Target, the bacterial enamine deaminase RidA: MGDVRRELSNPPGVHPPQAHYSHVARAGQTLYISGQLAMDASGAVVGVGDARAQARQCYANLTAILAHYGGRLGHLVKTTTYITHWAYRPLVAAARDELFPAPPYPANTLVVVQGLAEPQFLVEIEGIAVLD

Starting nanobody (VHH): QVQLVETGGGLVQPGGSLRLSCAASGFDFKAFYMGWARQVPGKGLEWVSYIFSPENIYYQSSVKGRFTISRDNAKSTVYLQMNSLKPEDTAVYYCARRNFFGFDGKASRKSGYWGQGTQVTVSS

The site is built from target loops around P16 and Q18, L37 to V48, and A117 to F121, mixing nonpolar side chains with amides and the acidic E118. All structures and binding outcomes here are computed, not measured. Numbering runs sequentially along each chain, without an antibody scheme. Each round changes the parent, the best binder so far, and is judged against it.

## Round 1: A31L+F32Y+F101H

Introducing A31L+F32Y+F101H decreases predicted affinity. The changes add bulk and a hydroxyl to CDR1 and a more polar ring to CDR3. Neither the starting parent nor this variant can be placed reliably on the target, so contacts cannot explain the loss.

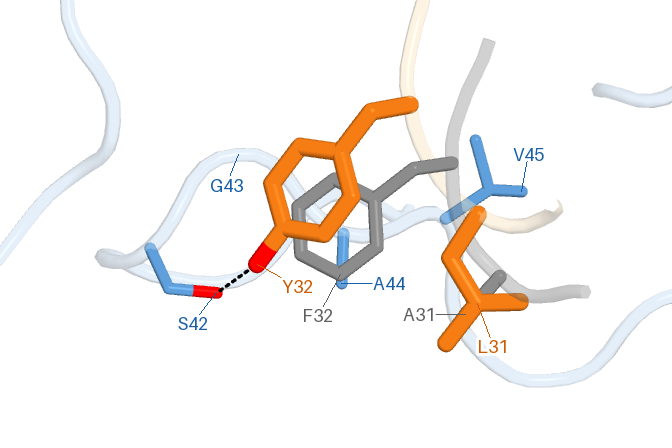
F32Y and A31L beside target S42 to V45, with old side chains gray, new ones orange and target residues blue. Throughout, dashed lines are the polar contacts of just the one model drawn; the discussion ignores those that don't recur across predictions.

## Round 2: F100W

Predicted binding strength for F100W seems level with the parent's. The larger CDR3 ring rests against target P17, but brings no evident advantage and is not kept.

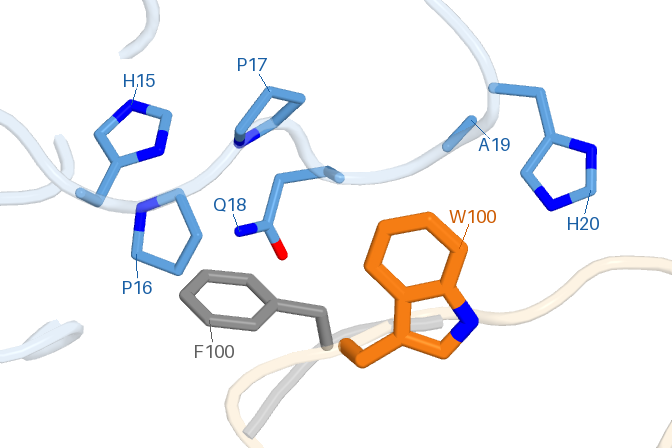
F100W beside target H15 to H20.

## Round 3: F32N

The computed outcome of F32N for target engagement is a loss. A small amide replaces a CDR1 ring. Lost nonpolar surface may be responsible, though there is no dependable binding geometry to confirm it.

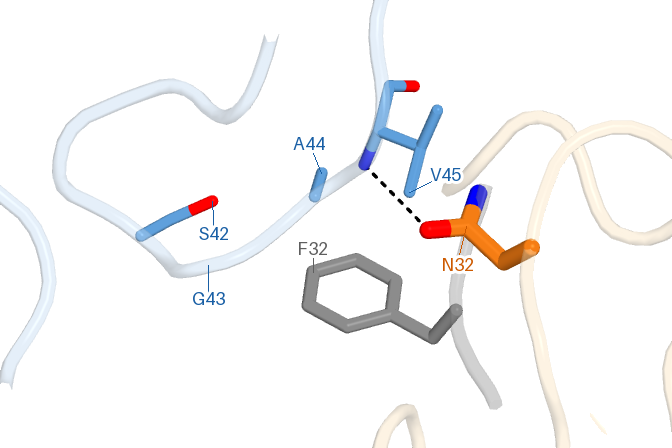
F32N beside target S42 to V45.

## Round 4: Y33H+E55A+R97K

Introducing Y33H+E55A+R97K lowers expected affinity. CDR1 gets a smaller ring, CDR2 loses an acid, and CDR3 exchanges one basic group for another. The binder's placement remains uncertain, and no single change can be blamed.

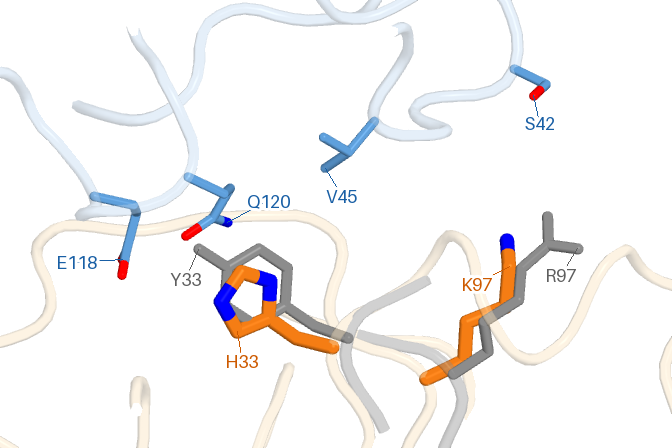
Y33H and R97K with target S42, V45, E118 and Q120.

## Round 5: F32I

Modelled binding for F32I seems weaker than for the parent, again without a reliable pose. Isoleucine is nonpolar yet loses ground as asparagine does, which suggests that the size or flatness of binder F32 matters. The starting design remains the parent.

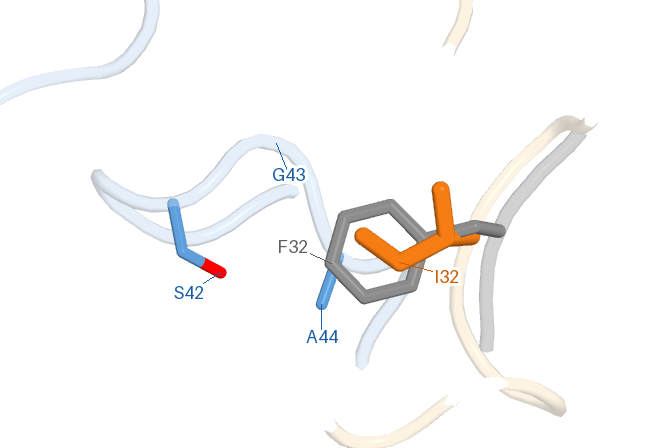
F32I beside target S42, G43 and A44.

## Round 6: A31N+F100G+F103Y

The predicted outcome of A31N+F100G+F103Y is a large improvement, and the binder now settles into a defined pose. Its N31 and Y103 form backbone-to-backbone hydrogen bonds with target V45 and Q18 respectively, and Y103 also lies against target A19. Binder G100 only grazes target Q18, M39 and G43.

Backbone bonds depend on close approach more than on a particular side chain. Glycine may allow that approach by removing bulk and freeing CDR3 to bend, but its contribution is not isolated. All three changes pass into the new parent.

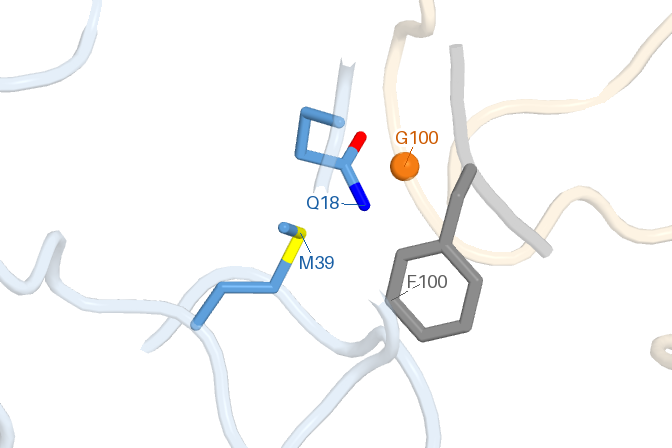
F100G near target Q18 and M39, with the old binder laid onto the new pose.

## Round 7: N99L+G100F+G102F

Introducing N99L+G100F+G102F sharply decreases predicted affinity. In the parent, N99 sits against target P16 and makes a backbone hydrogen bond to target Q18, which both glycines lightly brush. The variant has no defined pose. Two added rings may crowd this turn, while leucine removes a polar amide.

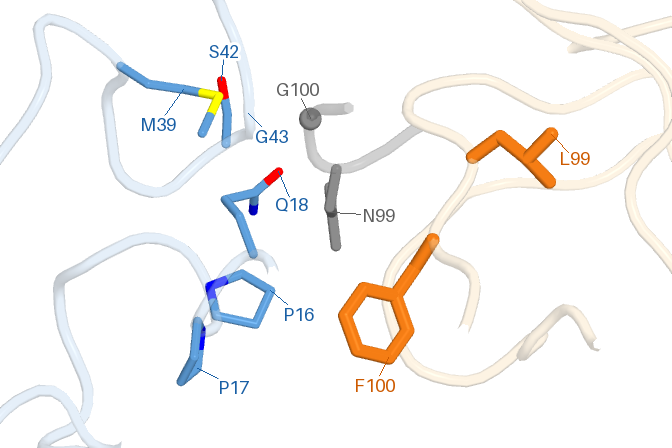
G100F and N99L overlaid on the parent's pose, near target P16, Q18, M39 and G43.

## Round 8: F32V+F52H+N99P

Computed binding for F32V+F52H+N99P seems far weaker than for the parent. The parent's F32 covers target S42, G43 and A44, and its F52, in CDR2, meets target V45, V48 and Q120. Valine offers less surface, histidine is more polar, and proline constrains the CDR3 backbone. Any of these could explain why the variant no longer docks reliably.

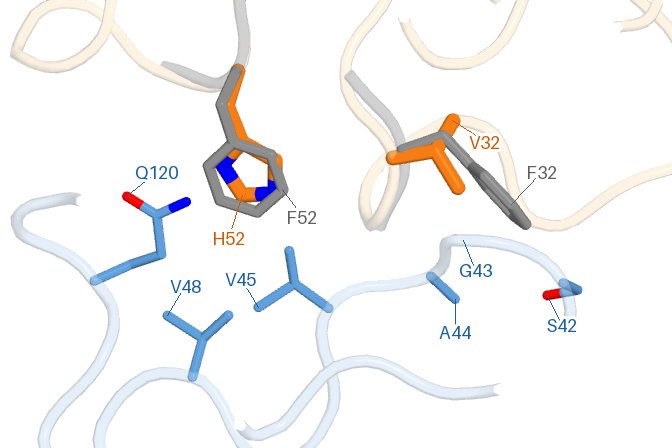
F52H and F32V overlaid on the parent's pose, near target S42 to V45, V48 and Q120.

## Round 9: F52L+G100K+D104N

The modelled outcome of F52L+G100K+D104N is a large loss. Binder L52 keeps target V45 and Q120 but no longer reaches V48. Binder K100 leans on target P16, which binder N99 leaves, and N104 gives up the hydrogen bond and packing that D104 has with target H20.

The effects spread: binder N56 loses its hydrogen bonds to target E118 and Q120. A new salt bridge from binder R98 to target E118 and packing of binder Y33 on target Q120 apparently do not compensate.

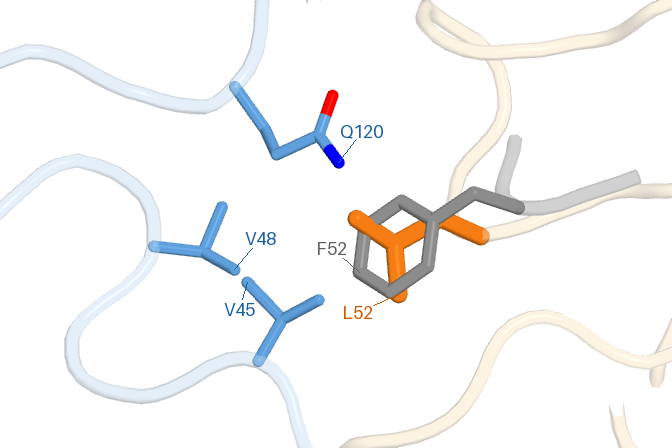
F52L beside target V45, V48 and Q120.

## Round 10: F52Q

Introducing F52Q alone greatly decreases expected affinity. A flexible amide replaces the ring lying on target V45, V48 and Q120, and the pose becomes uncertain. Valine side chains offer no hydrogen-bond partners, so this patch probably needs a broad nonpolar face.

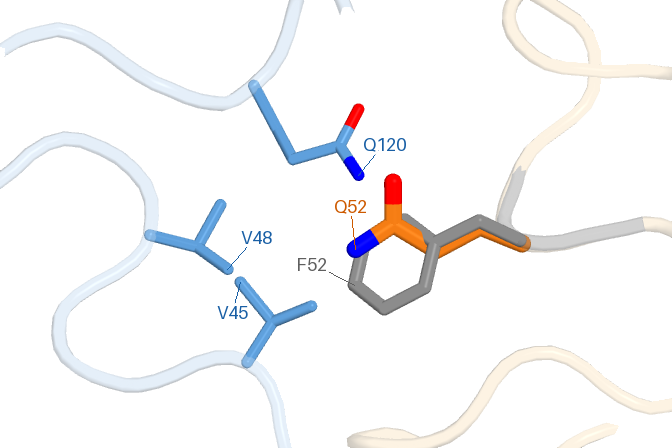
F52Q overlaid on the parent's pose, near target V45, V48 and Q120.

## Round 11: F32L+N99T+F101W

Predicted binding for F32L+N99T+F101W seems much weaker than for the parent. Binder F101 ordinarily links several target loops, touching Q18, L37, A117, E118 and F121, with a backbone hydrogen bond to Q18. Tryptophan may be too large there, but the contacts of binder F32 and N99 are also at stake, and no dependable pose emerges.

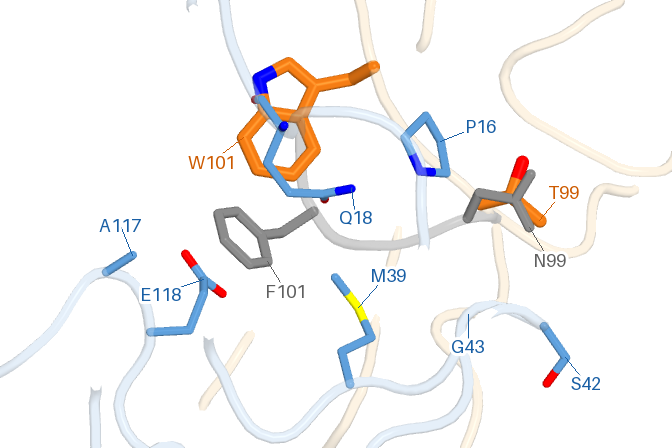
F101W and N99T overlaid on the parent's pose, near target P16, Q18, M39, A117 and E118.

## Round 12: N56H+N99Y+G102Q

For N56H+N99Y+G102Q, the computed result is a large loss of engagement. Each change enlarges an interface residue, including binder N56, which hydrogen-bonds to target E118 and Q120 in the parent. Crowding is plausible, although the variant's placement is too uncertain to show it.

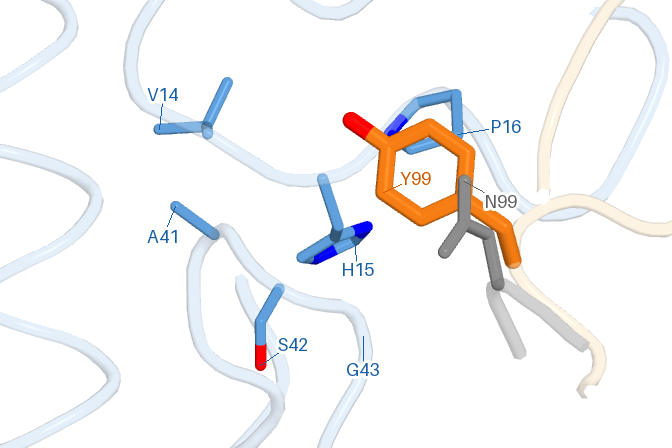
N99Y near target V14 to P16 and A41 to G43.

## Round 13: G102F

Introducing G102F decreases modelled affinity. The new ring packs against target Q18, which glycine only skims, so more contact is not necessarily better. The loop may need glycine's backbone freedom. The loss is milder than in round 7, suggesting that N99L, G100F or both add to the damage there.

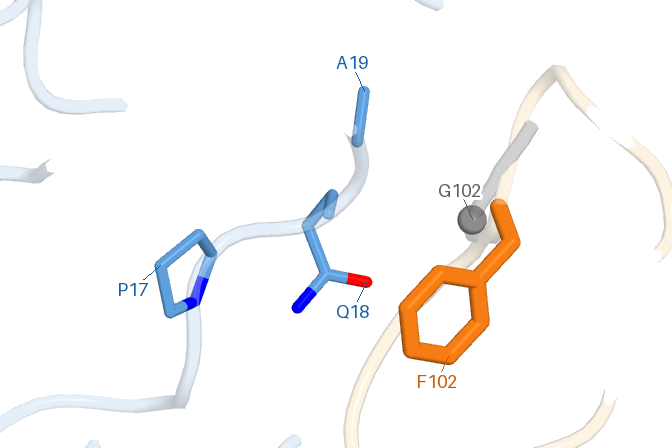
G102F beside target P17, Q18 and A19.

## Round 14: N99D+F101W+D104E

Expected binding for N99D+F101W+D104E seems far weaker than for the parent. The changes put a charge beside target P16, enlarge the ring between the target loops and lengthen the acid that bonds to target H20. No reliable pose remains. As in round 11, F101W comes with a change at binder N99, so their effects cannot be separated. The round 6 design is still the parent.

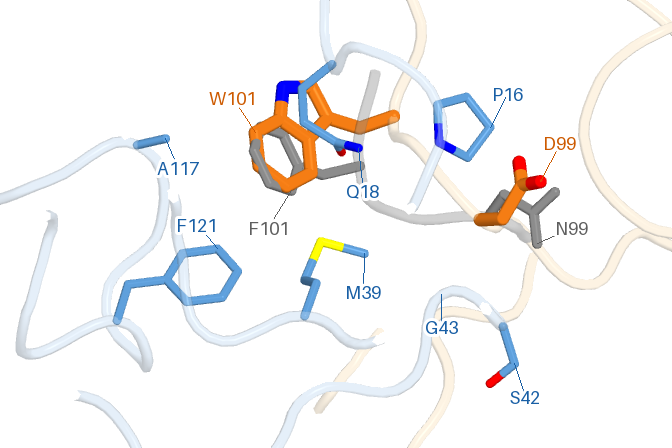
F101W and N99D near target P16, Q18, M39, A117 and F121.

## Round 15: Y58K

The predicted outcome of Y58K is an improvement. Neither side chain at this CDR2 position touches the target consistently, and binder Y103 loses its packing on target A19. The contacts do not explain the gain. The variant becomes the parent.

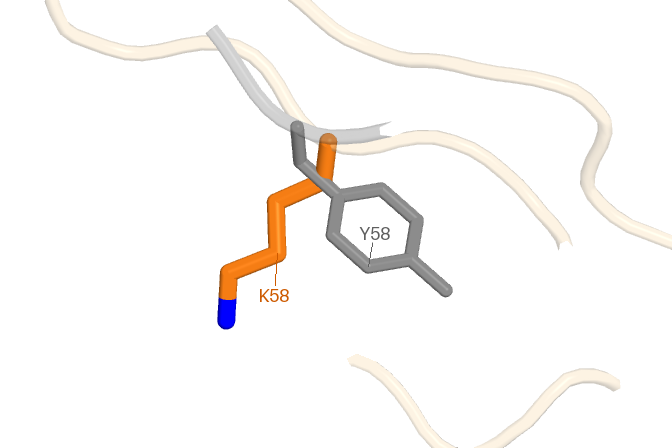
Y58K, with no target residue close enough to draw.

## Round 16: N56S

Introducing N56S increases predicted affinity. Asparagine hydrogen-bonds to target E118 and Q120, whereas serine keeps the E118 bond and fits against target P119. The shorter side chain may suit this loop well enough to outweigh the lost bond. The change is kept.

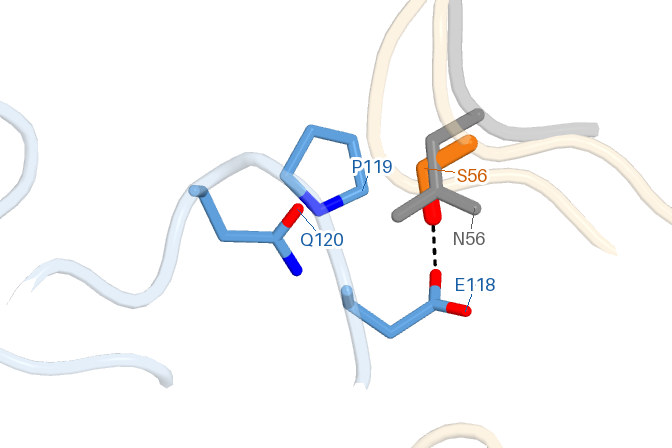
N56S beside target E118, P119 and Q120.

## What the target asks of a binder

The best design carries A31N+N56S+Y58K+F100G+F103Y and is predicted to bind far better than the start, through a confidently modelled interface.

Its sequence: QVQLVETGGGLVQPGGSLRLSCAASGFDFKNFYMGWARQVPGKGLEWVSYIFSPESIKYQSSVKGRFTISRDNAKSTVYLQMNSLKPEDTAVYYCARRNGFGYDGKASRKSGYWGQGTQVTVSS

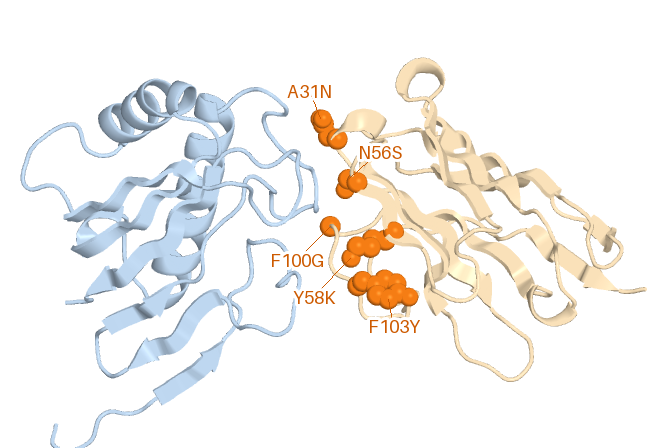
The final complex, with the target pale blue, the binder pale orange and side chains that differ from the start as orange spheres.

The predictions favor aromatic binder residues across the target's loops: F32 on target S42 to A44, F52 on target V45, V48 and Q120, and F101 among target Q18, L37, A117, E118 and F121. Single changes support the first two most directly. Binder Y33 combines packing on target V45 and E118 with hydrogen bonds to E118 and Q120, while a small hydroxyl side chain at binder position 56 also engages E118.

They also favor close backbone approach, from binder N31 to target V45 and from binder N99, F101 and G102 to target Q18. The preferred CDR3 keeps asparagine at 99 and glycines on either side of F101. Lysine is favored over tyrosine at binder position 58, for unclear reasons.

The predictions disfavor replacing the rings at binder positions 32 and 52 or adding a ring at 102. With less certainty, since those changes come in groups, they also disfavor replacing N99 or D104 and adding bulk at 100 or 101.